The nanobody covered a mixed surface on a lipocalin-like protein from Flavobacterium: a sheet of strands bearing aliphatic, aromatic and polar side chains, bordered by helical segments and acidic loops. All structures and effects on binding described here came from prediction, and none was measured in a laboratory.

Target sequence: MNNLKITFLLLFILTNLKSVAQNSNAEKILGCWIFKELQFSEQVDFAEELNKNAKNTVVCFTPDGNFTNTKSGVESNKINGTYKISEDGKTIIQKSDISSENEDESAEIHSIDDKLLVFKLEFGKMVFERK

Starting nanobody: QVKLEESGGGLVQAGGSLRLSCAASGSFRKMVAFGWFRQAPGKEREFVADIFRPFNFIYYADSVKGRFTIYRDNYKNTVYLQMNSLKPEDTAVYYCNAQGSKNGKMYWGQGTQVTVSS

Computed backbone of the complex, before any changes:
Amino acid sequence: MNNLKITFLLLFILTNLKSVAQNSNAEKILGCWIFKELQFSEQVDFAEELNKNAKNTVVCFTPDGNFTNTKSGVESNKINGTYKISEDGKTIIQKSDISSENEDESAEIHSIDDKLLVFKLEFGKMVFERK
Amino acid sequence: QVKLEESGGGLVQAGGSLRLSCAASGSFRKMVAFGWFRQAPGKEREFVADIFRPFNFIYYADSVKGRFTIYRDNYKNTVYLQMNSLKPEDTAVYYCNAQGSKNGKMYWGQGTQVTVSS
């Protein structure tokens, strides 16, 4: 009886510590990031056009769980939405205000540091620089 | 691979509105971006609007900014182009485009005619 209660308490503590430790990406992602590059895993015919179209995109994440994206200096292109970082810290889950009412979008967080925010997608990587 | 079918084109008076739909079948969730292009007679195909997957990054051609709205419905596998305040110069065949993550393929629909009368 006492060993089962102790084992349960230790498991509860370990799961909570793991959850807290994996939320560091939720702090690192805060602020604004400017699009740098779409990196494709394979050679793609449209790579230059896609990179050109995404040039000057700025995405910002706020502590209240909101994001915005804009093309630099163009307010009429502003998109608002909400985001969350998964409990394991490895996934961003987001919903923009203009998307369908029902399905969230997700992307894997490859890395976040002082300079770069990198998402991993099926096609390769999407790279942003801290603004 | 994905197959694209546009609908919603037609004849409309200047100042009017139309909504184009692009129904996708197949690998909708494997596409990195969806977009709309248009081609007027005797002109090259030109970009209209584009929407990227993870955060719905949206880009409009200057000529349609503020009048056209692109959006996506993942449940219906459909991309829309809401066209407001239409002008005669918007007359063109409108093509849906999907840009895949594998093999670098660009997929095109057959197009839908939009005609704006003055």

Residues are numbered sequentially along each chain, without an antibody numbering scheme. Every mutation was made in the nanobody, and each trial was built on and compared with the incumbent, the best design up to that point.

## Trial 1: Phe55Ile and Asn103His

Phe55, in CDR2, nestled among target Phe61, Phe67, Ile92, Gln94 and Phe119, its backbone hydrogen-bonded to target Asn69. Asn103, in CDR3, only grazed target Glu42 and Gln43. The variant underperformed in silico and could not be placed reliably on the target. Isoleucine may fill this aromatic pocket poorly, although the histidine could have contributed.

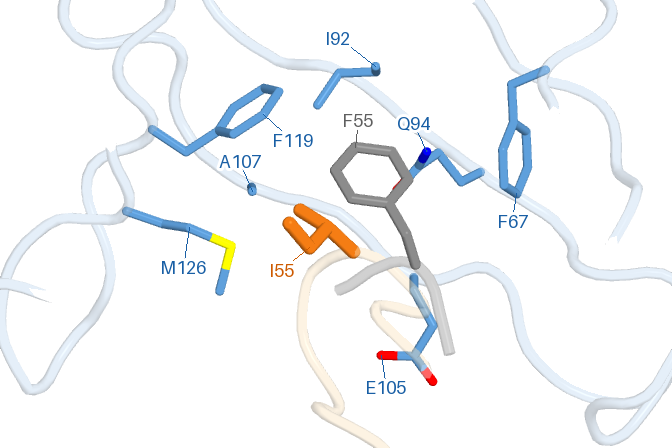
Phe55Ile is shown near target Phe67, Ile92 and Phe119, with the old side chain gray, the new one orange and target residues blue. The close-ups each come from a single predicted structure, whose polar contacts are dashed; the text follows the consensus of the predictions, so the two can differ.

## Trial 2: Asp50Pro and Phe55Tyr

Asp50, in CDR2, lay at the fringe of target Leu50 and Asn53, while Phe55 occupied the pocket. This pair scored below the incumbent, and its binding geometry was uncertain. Tyrosine might bury a hydroxyl among nonpolar groups, and proline might distort the start of CDR2.

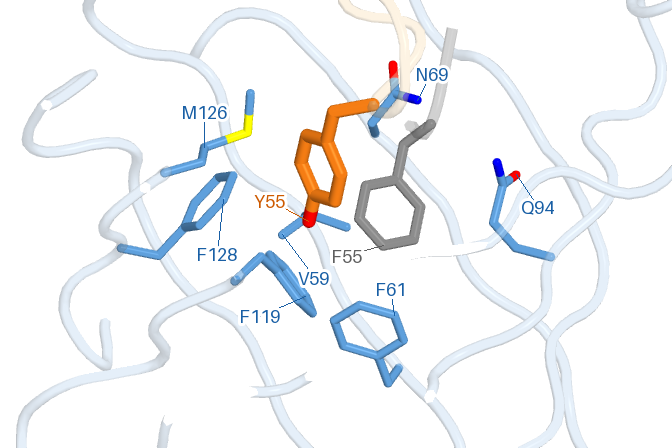
Phe55Tyr is overlaid on the earlier design's pose near target Val59, Phe61 and Phe119.

## Trial 3: Ala33Gly and Phe55Glu

Ala33, in CDR1, had no persistent target contact, in contrast to the enclosed Phe55. The mutations were predicted to be severely harmful, leaving no dependable model of the complex. Burying a carboxylate among hydrophobic side chains was the likeliest cost, though glycine may also have loosened CDR1.

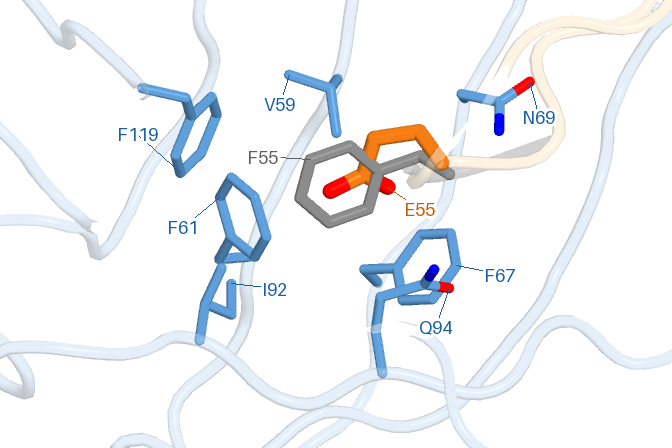
Phe55Glu is overlaid on the earlier design's pose near target Phe61, Phe67 and Ile92.

## Trial 4: Val32Thr and Phe57Tyr

Val32, in CDR1, rested against target Phe123, and Phe57, in CDR2, against target Thr57, Asn69, Met126 and Phe128. The modelled interface deteriorated, and the nanobody's position became uncertain. Each mutation brought a hydroxyl to a largely nonpolar contact, so either could have been responsible.

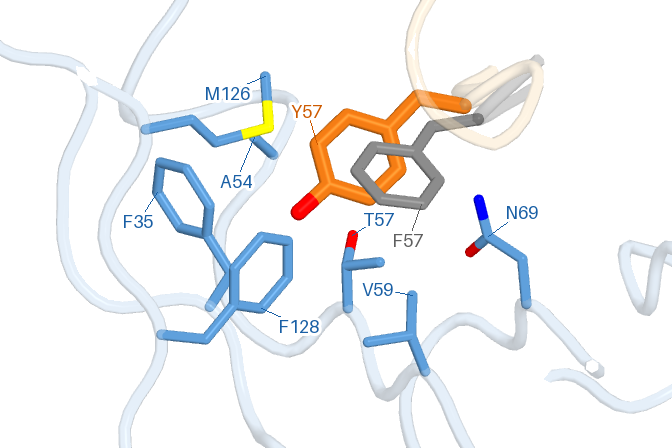
Phe57Tyr is shown near target Thr57, Asn69, Met126 and Phe128.

## Trial 5: Val32Glu and Phe55Leu

These mutations replaced the valine beside target Phe123 and the ring in the pocket. The variant scored below the incumbent, again without a trustworthy placement. Glutamate probably suited its aromatic neighbor poorly, and leucine, although hydrophobic, lacks the broad, flat face of phenylalanine.

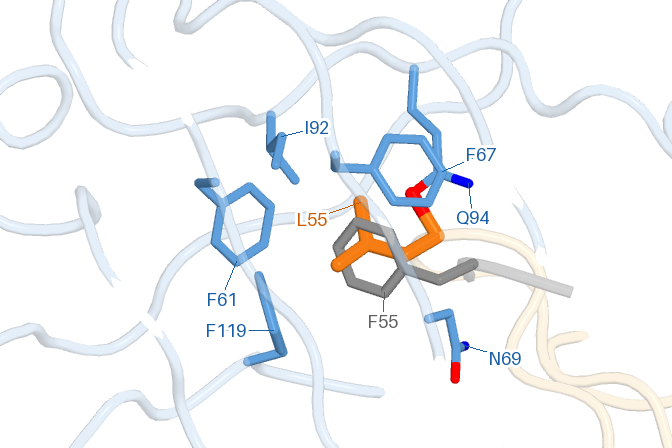
Phe55Leu is shown near target Phe61, Phe67, Ile92 and Phe119.

## Trial 6: Phe52Leu

Phe52, in CDR2, lay against target Leu38 and Leu50. Its replacement was predicted to be harmless but brought no gain, so the incumbent stayed. Leu52 only brushed target Leu38, and binder Phe55 lost contact with target Phe61 and Phe67. The thinner contacts did not explain the unchanged result.

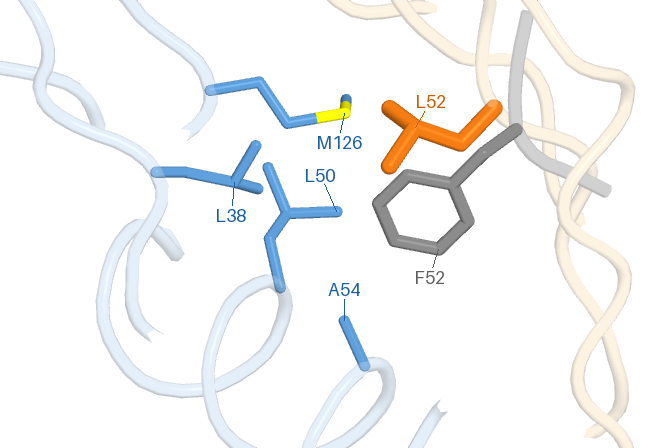
Phe52Leu is shown near target Leu38, Leu50, Ala54 and Met126.

## Trial 7: Gly100Val and Met106Ile

In CDR3, Gly100 had no lasting partner and Met106 leaned on target Phe46. The variant scored level with the incumbent and was not retained. Val100 also lacked a partner, and Ile106 skimmed target Val44, Asp45 and Phe46. New contacts elsewhere, including a hydrogen bond from binder Asn56 to target Ser99, may have offset the looser fit.

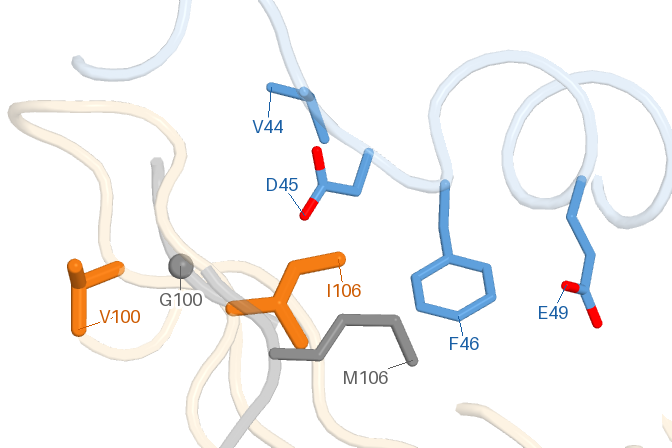
Met106Ile and Gly100Val are shown with target Val44, Asp45, Phe46 and Glu49.

## Trial 8: Phe57Ile and Gln99Leu

Phe57 spanned target Thr57, Asn69, Met126 and Phe128, whereas Gln99, in CDR3, scarcely reached target Phe46 and Leu50. This design outperformed the incumbent in silico and replaced it. Ile57 kept only target Thr57, Leu99 met target Val44, and binder Lys102 gained contact with target Glu122. Leucine plausibly suited its nonpolar surroundings, and a smaller residue 57 may have eased crowding, but neither was tested alone.

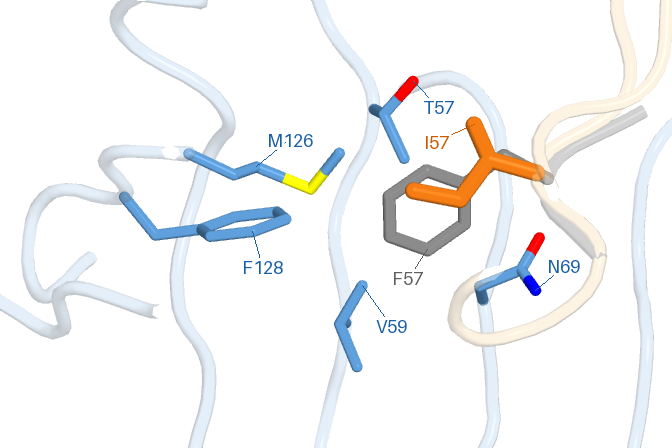
Phe57Ile is shown near target Thr57, Val59, Asn69, Met126 and Phe128.

## Trial 9: Phe55Ser

Phe55 still filled the pocket, its backbone now bonded to target Asn69 and Gln94. With serine there, the design scored far below the incumbent and had no reliable bound arrangement. Serine could still offer those backbone bonds, so this single mutation pointed to the buried ring as an anchor.

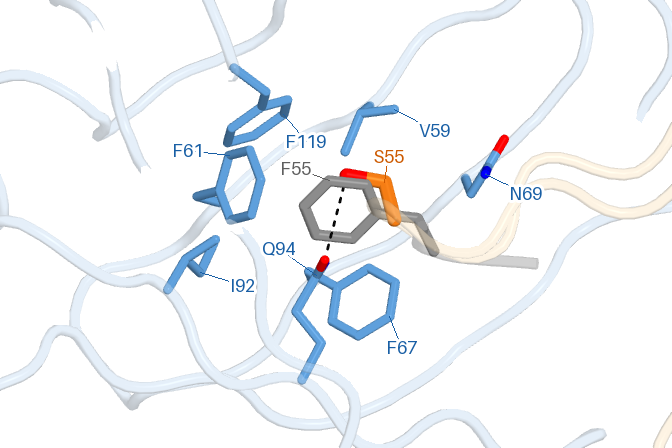
Phe55Ser is shown near target Phe61, Phe67, Ile92 and Phe119.

## Trial 10: Asn56Ser and Gly104Val

Asn56, in CDR2, hydrogen-bonded to target Ser96 and touched target Ile98; Gly104, in CDR3, sat loosely by target Val44 and Asp45. The pair was predicted to be neutral and was not carried forward. Ser56 preserved the hydrogen bond and lay against target Ile79 and Ile98, suggesting that a hydroxyl could replace the amide. Val104 reached target Phe40, Val44 and Phe123, but binder Lys102 lost target Glu122, perhaps cancelling any gain.

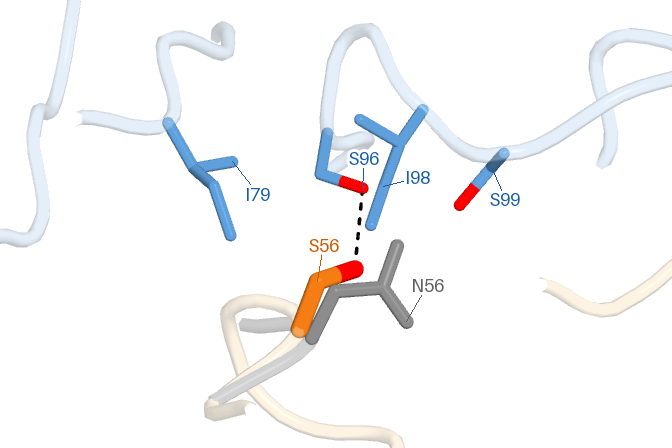
Asn56Ser is shown near target Ile79, Ser96, Ile98 and Ser99.

## Trial 11: Phe52His and Pro54Thr

Within CDR2, Phe52 contacted target Leu38 and Leu50, and Pro54 contacted target Met126. The modelled interface deteriorated sharply, and no credible placement emerged. Both replacements added polarity against hydrophobic partners, a plausible cause that could not be assigned to either alone.

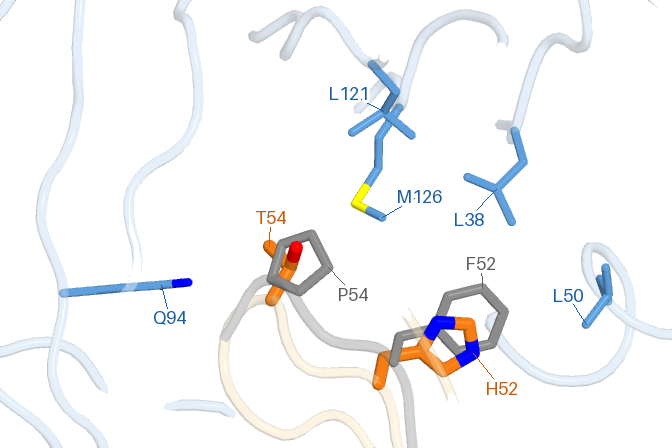
Pro54Thr and Phe52His are shown near target Leu38, Leu50, Leu121 and Met126.

## Trial 12: Val32Phe

Val32 had target Phe123 as its only steady partner. The variant greatly outperformed the incumbent in silico and succeeded it. Phe32 extended across target Leu38, Leu121, Phe123 and Met126, apparently covering a hydrophobic patch that valine was too small to span. The gain came despite lost salt bridges from binder Arg29 and Arg72 to target Glu103 and Glu105, respectively.

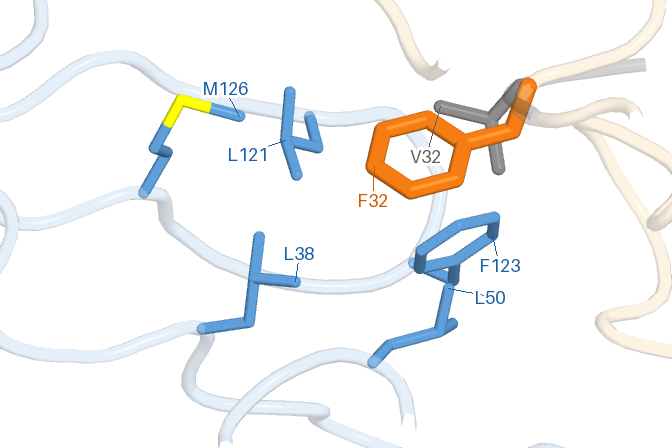
Val32Phe is shown near target Leu38, Leu121, Phe123 and Met126.

## Trial 13: Ala33Val and Met106Asn

Ala33 lightly touched target Leu50. Met106 lay against target Asp45 and Phe46, with a backbone hydrogen bond to the former. The combination was predicted to be harmful. Val33 made firmer contact with target Leu50, while Asn106 bonded to the backbone of target Asp45 but left Phe46. That lost nonpolar contact may have mattered, as may a lost backbone bond between binder Asn56 and target Asn69.

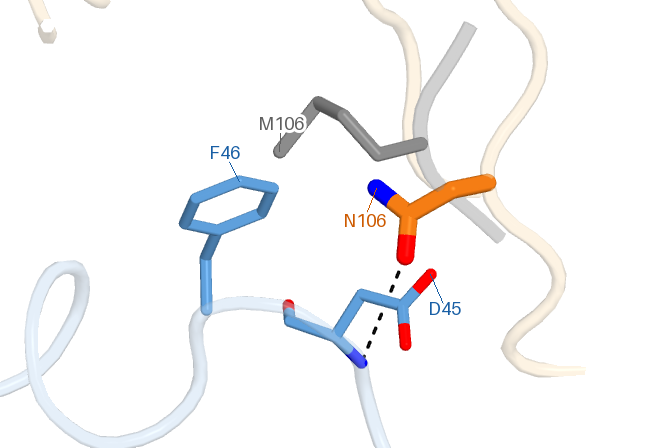
Met106Asn is shown near target Asp45 and Phe46.

## Trial 14: Pro54Ile and Tyr59Asp

Pro54 sat against target Ala107 and Met126, and Tyr59, also in CDR2, against target Asn53 and Lys71. The variant scored above the incumbent, and both mutations were kept. Ile54 only grazed target Gln94, Ser106 and Ala107, whereas Asp59 retained the tyrosine's partners and formed a salt bridge with target Lys71. Charge pairing was a plausible source of the gain, although removing proline may also have relaxed the loop.

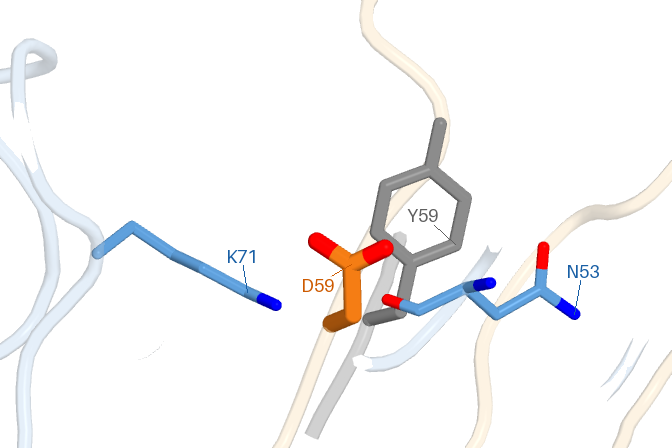
Tyr59Asp is shown near target Asn53 and Lys71.

## Trial 15: Asn56Thr and Gly100Ala

Asn56 hydrogen-bonded to target Ser96 beside Ile98, and Gly100 was in marginal contact with target Phe123. The modelled interface improved, making this design the incumbent. Thr56 kept those partners and added a backbone bond to target Asn69, binder Ile58 gained one to target Lys71, and Ala100 remained peripheral. Threonine's branching, absent in serine, may have favored an extended backbone, though alanine could also have steadied CDR3.

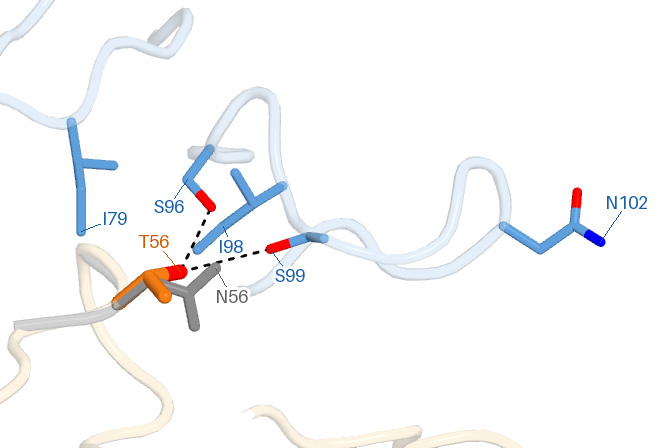
Asn56Thr is shown near target Ile79, Ser96, Ile98 and Ser99.

## The final design and the target's preferences

The best design overall came from trial 15 and carried Val32Phe, Pro54Ile, Asn56Thr, Phe57Ile, Tyr59Asp, Gln99Leu and Gly100Ala. It scored far above the starting nanobody, with a confidently modelled interface.

Final nanobody: QVKLEESGGGLVQAGGSLRLSCAASGSFRKMFAFGWFRQAPGKEREFVADIFRIFTIIDYADSVKGRFTIYRDNYKNTVYLQMNSLKPEDTAVYYCNALASKNGKMYWGQGTQVTVSS

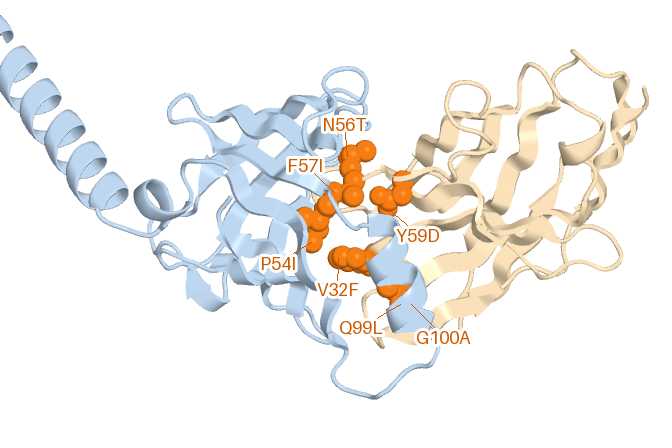
The final complex is shown with the target pale blue, the binder pale orange and side chains that differ from the start as orange spheres.

The predictions favored phenylalanine at two binder positions, each supported by a single mutation: 55, in the pocket lined by target Phe61, Phe67, Ile92 and Phe119, and 32, over target Leu38, Leu121, Phe123 and Met126. Position 52 accepted either phenylalanine or leucine.

Evidence from paired mutations was less certain. It favored threonine at binder position 56 beside target Ser96, isoleucine at 54 and 57, aspartate at 59 opposite target Lys71, leucine at 99 near target Phe40 and Phe46, and a nonpolar side chain at 106. In the final model, CDR2 backbone bonds to target Asn69, Lys71 and Gln94 supported this core, while binder Lys30, Arg53 and Lys102 paired with surrounding target glutamates.

The predictions argued against replacing Phe55, since every variant that did so underperformed. More tentatively, they disfavored added polarity at binder positions 32, 52, 54, 57 and 106, and giving up hydrophobic coverage to preserve a peripheral salt bridge.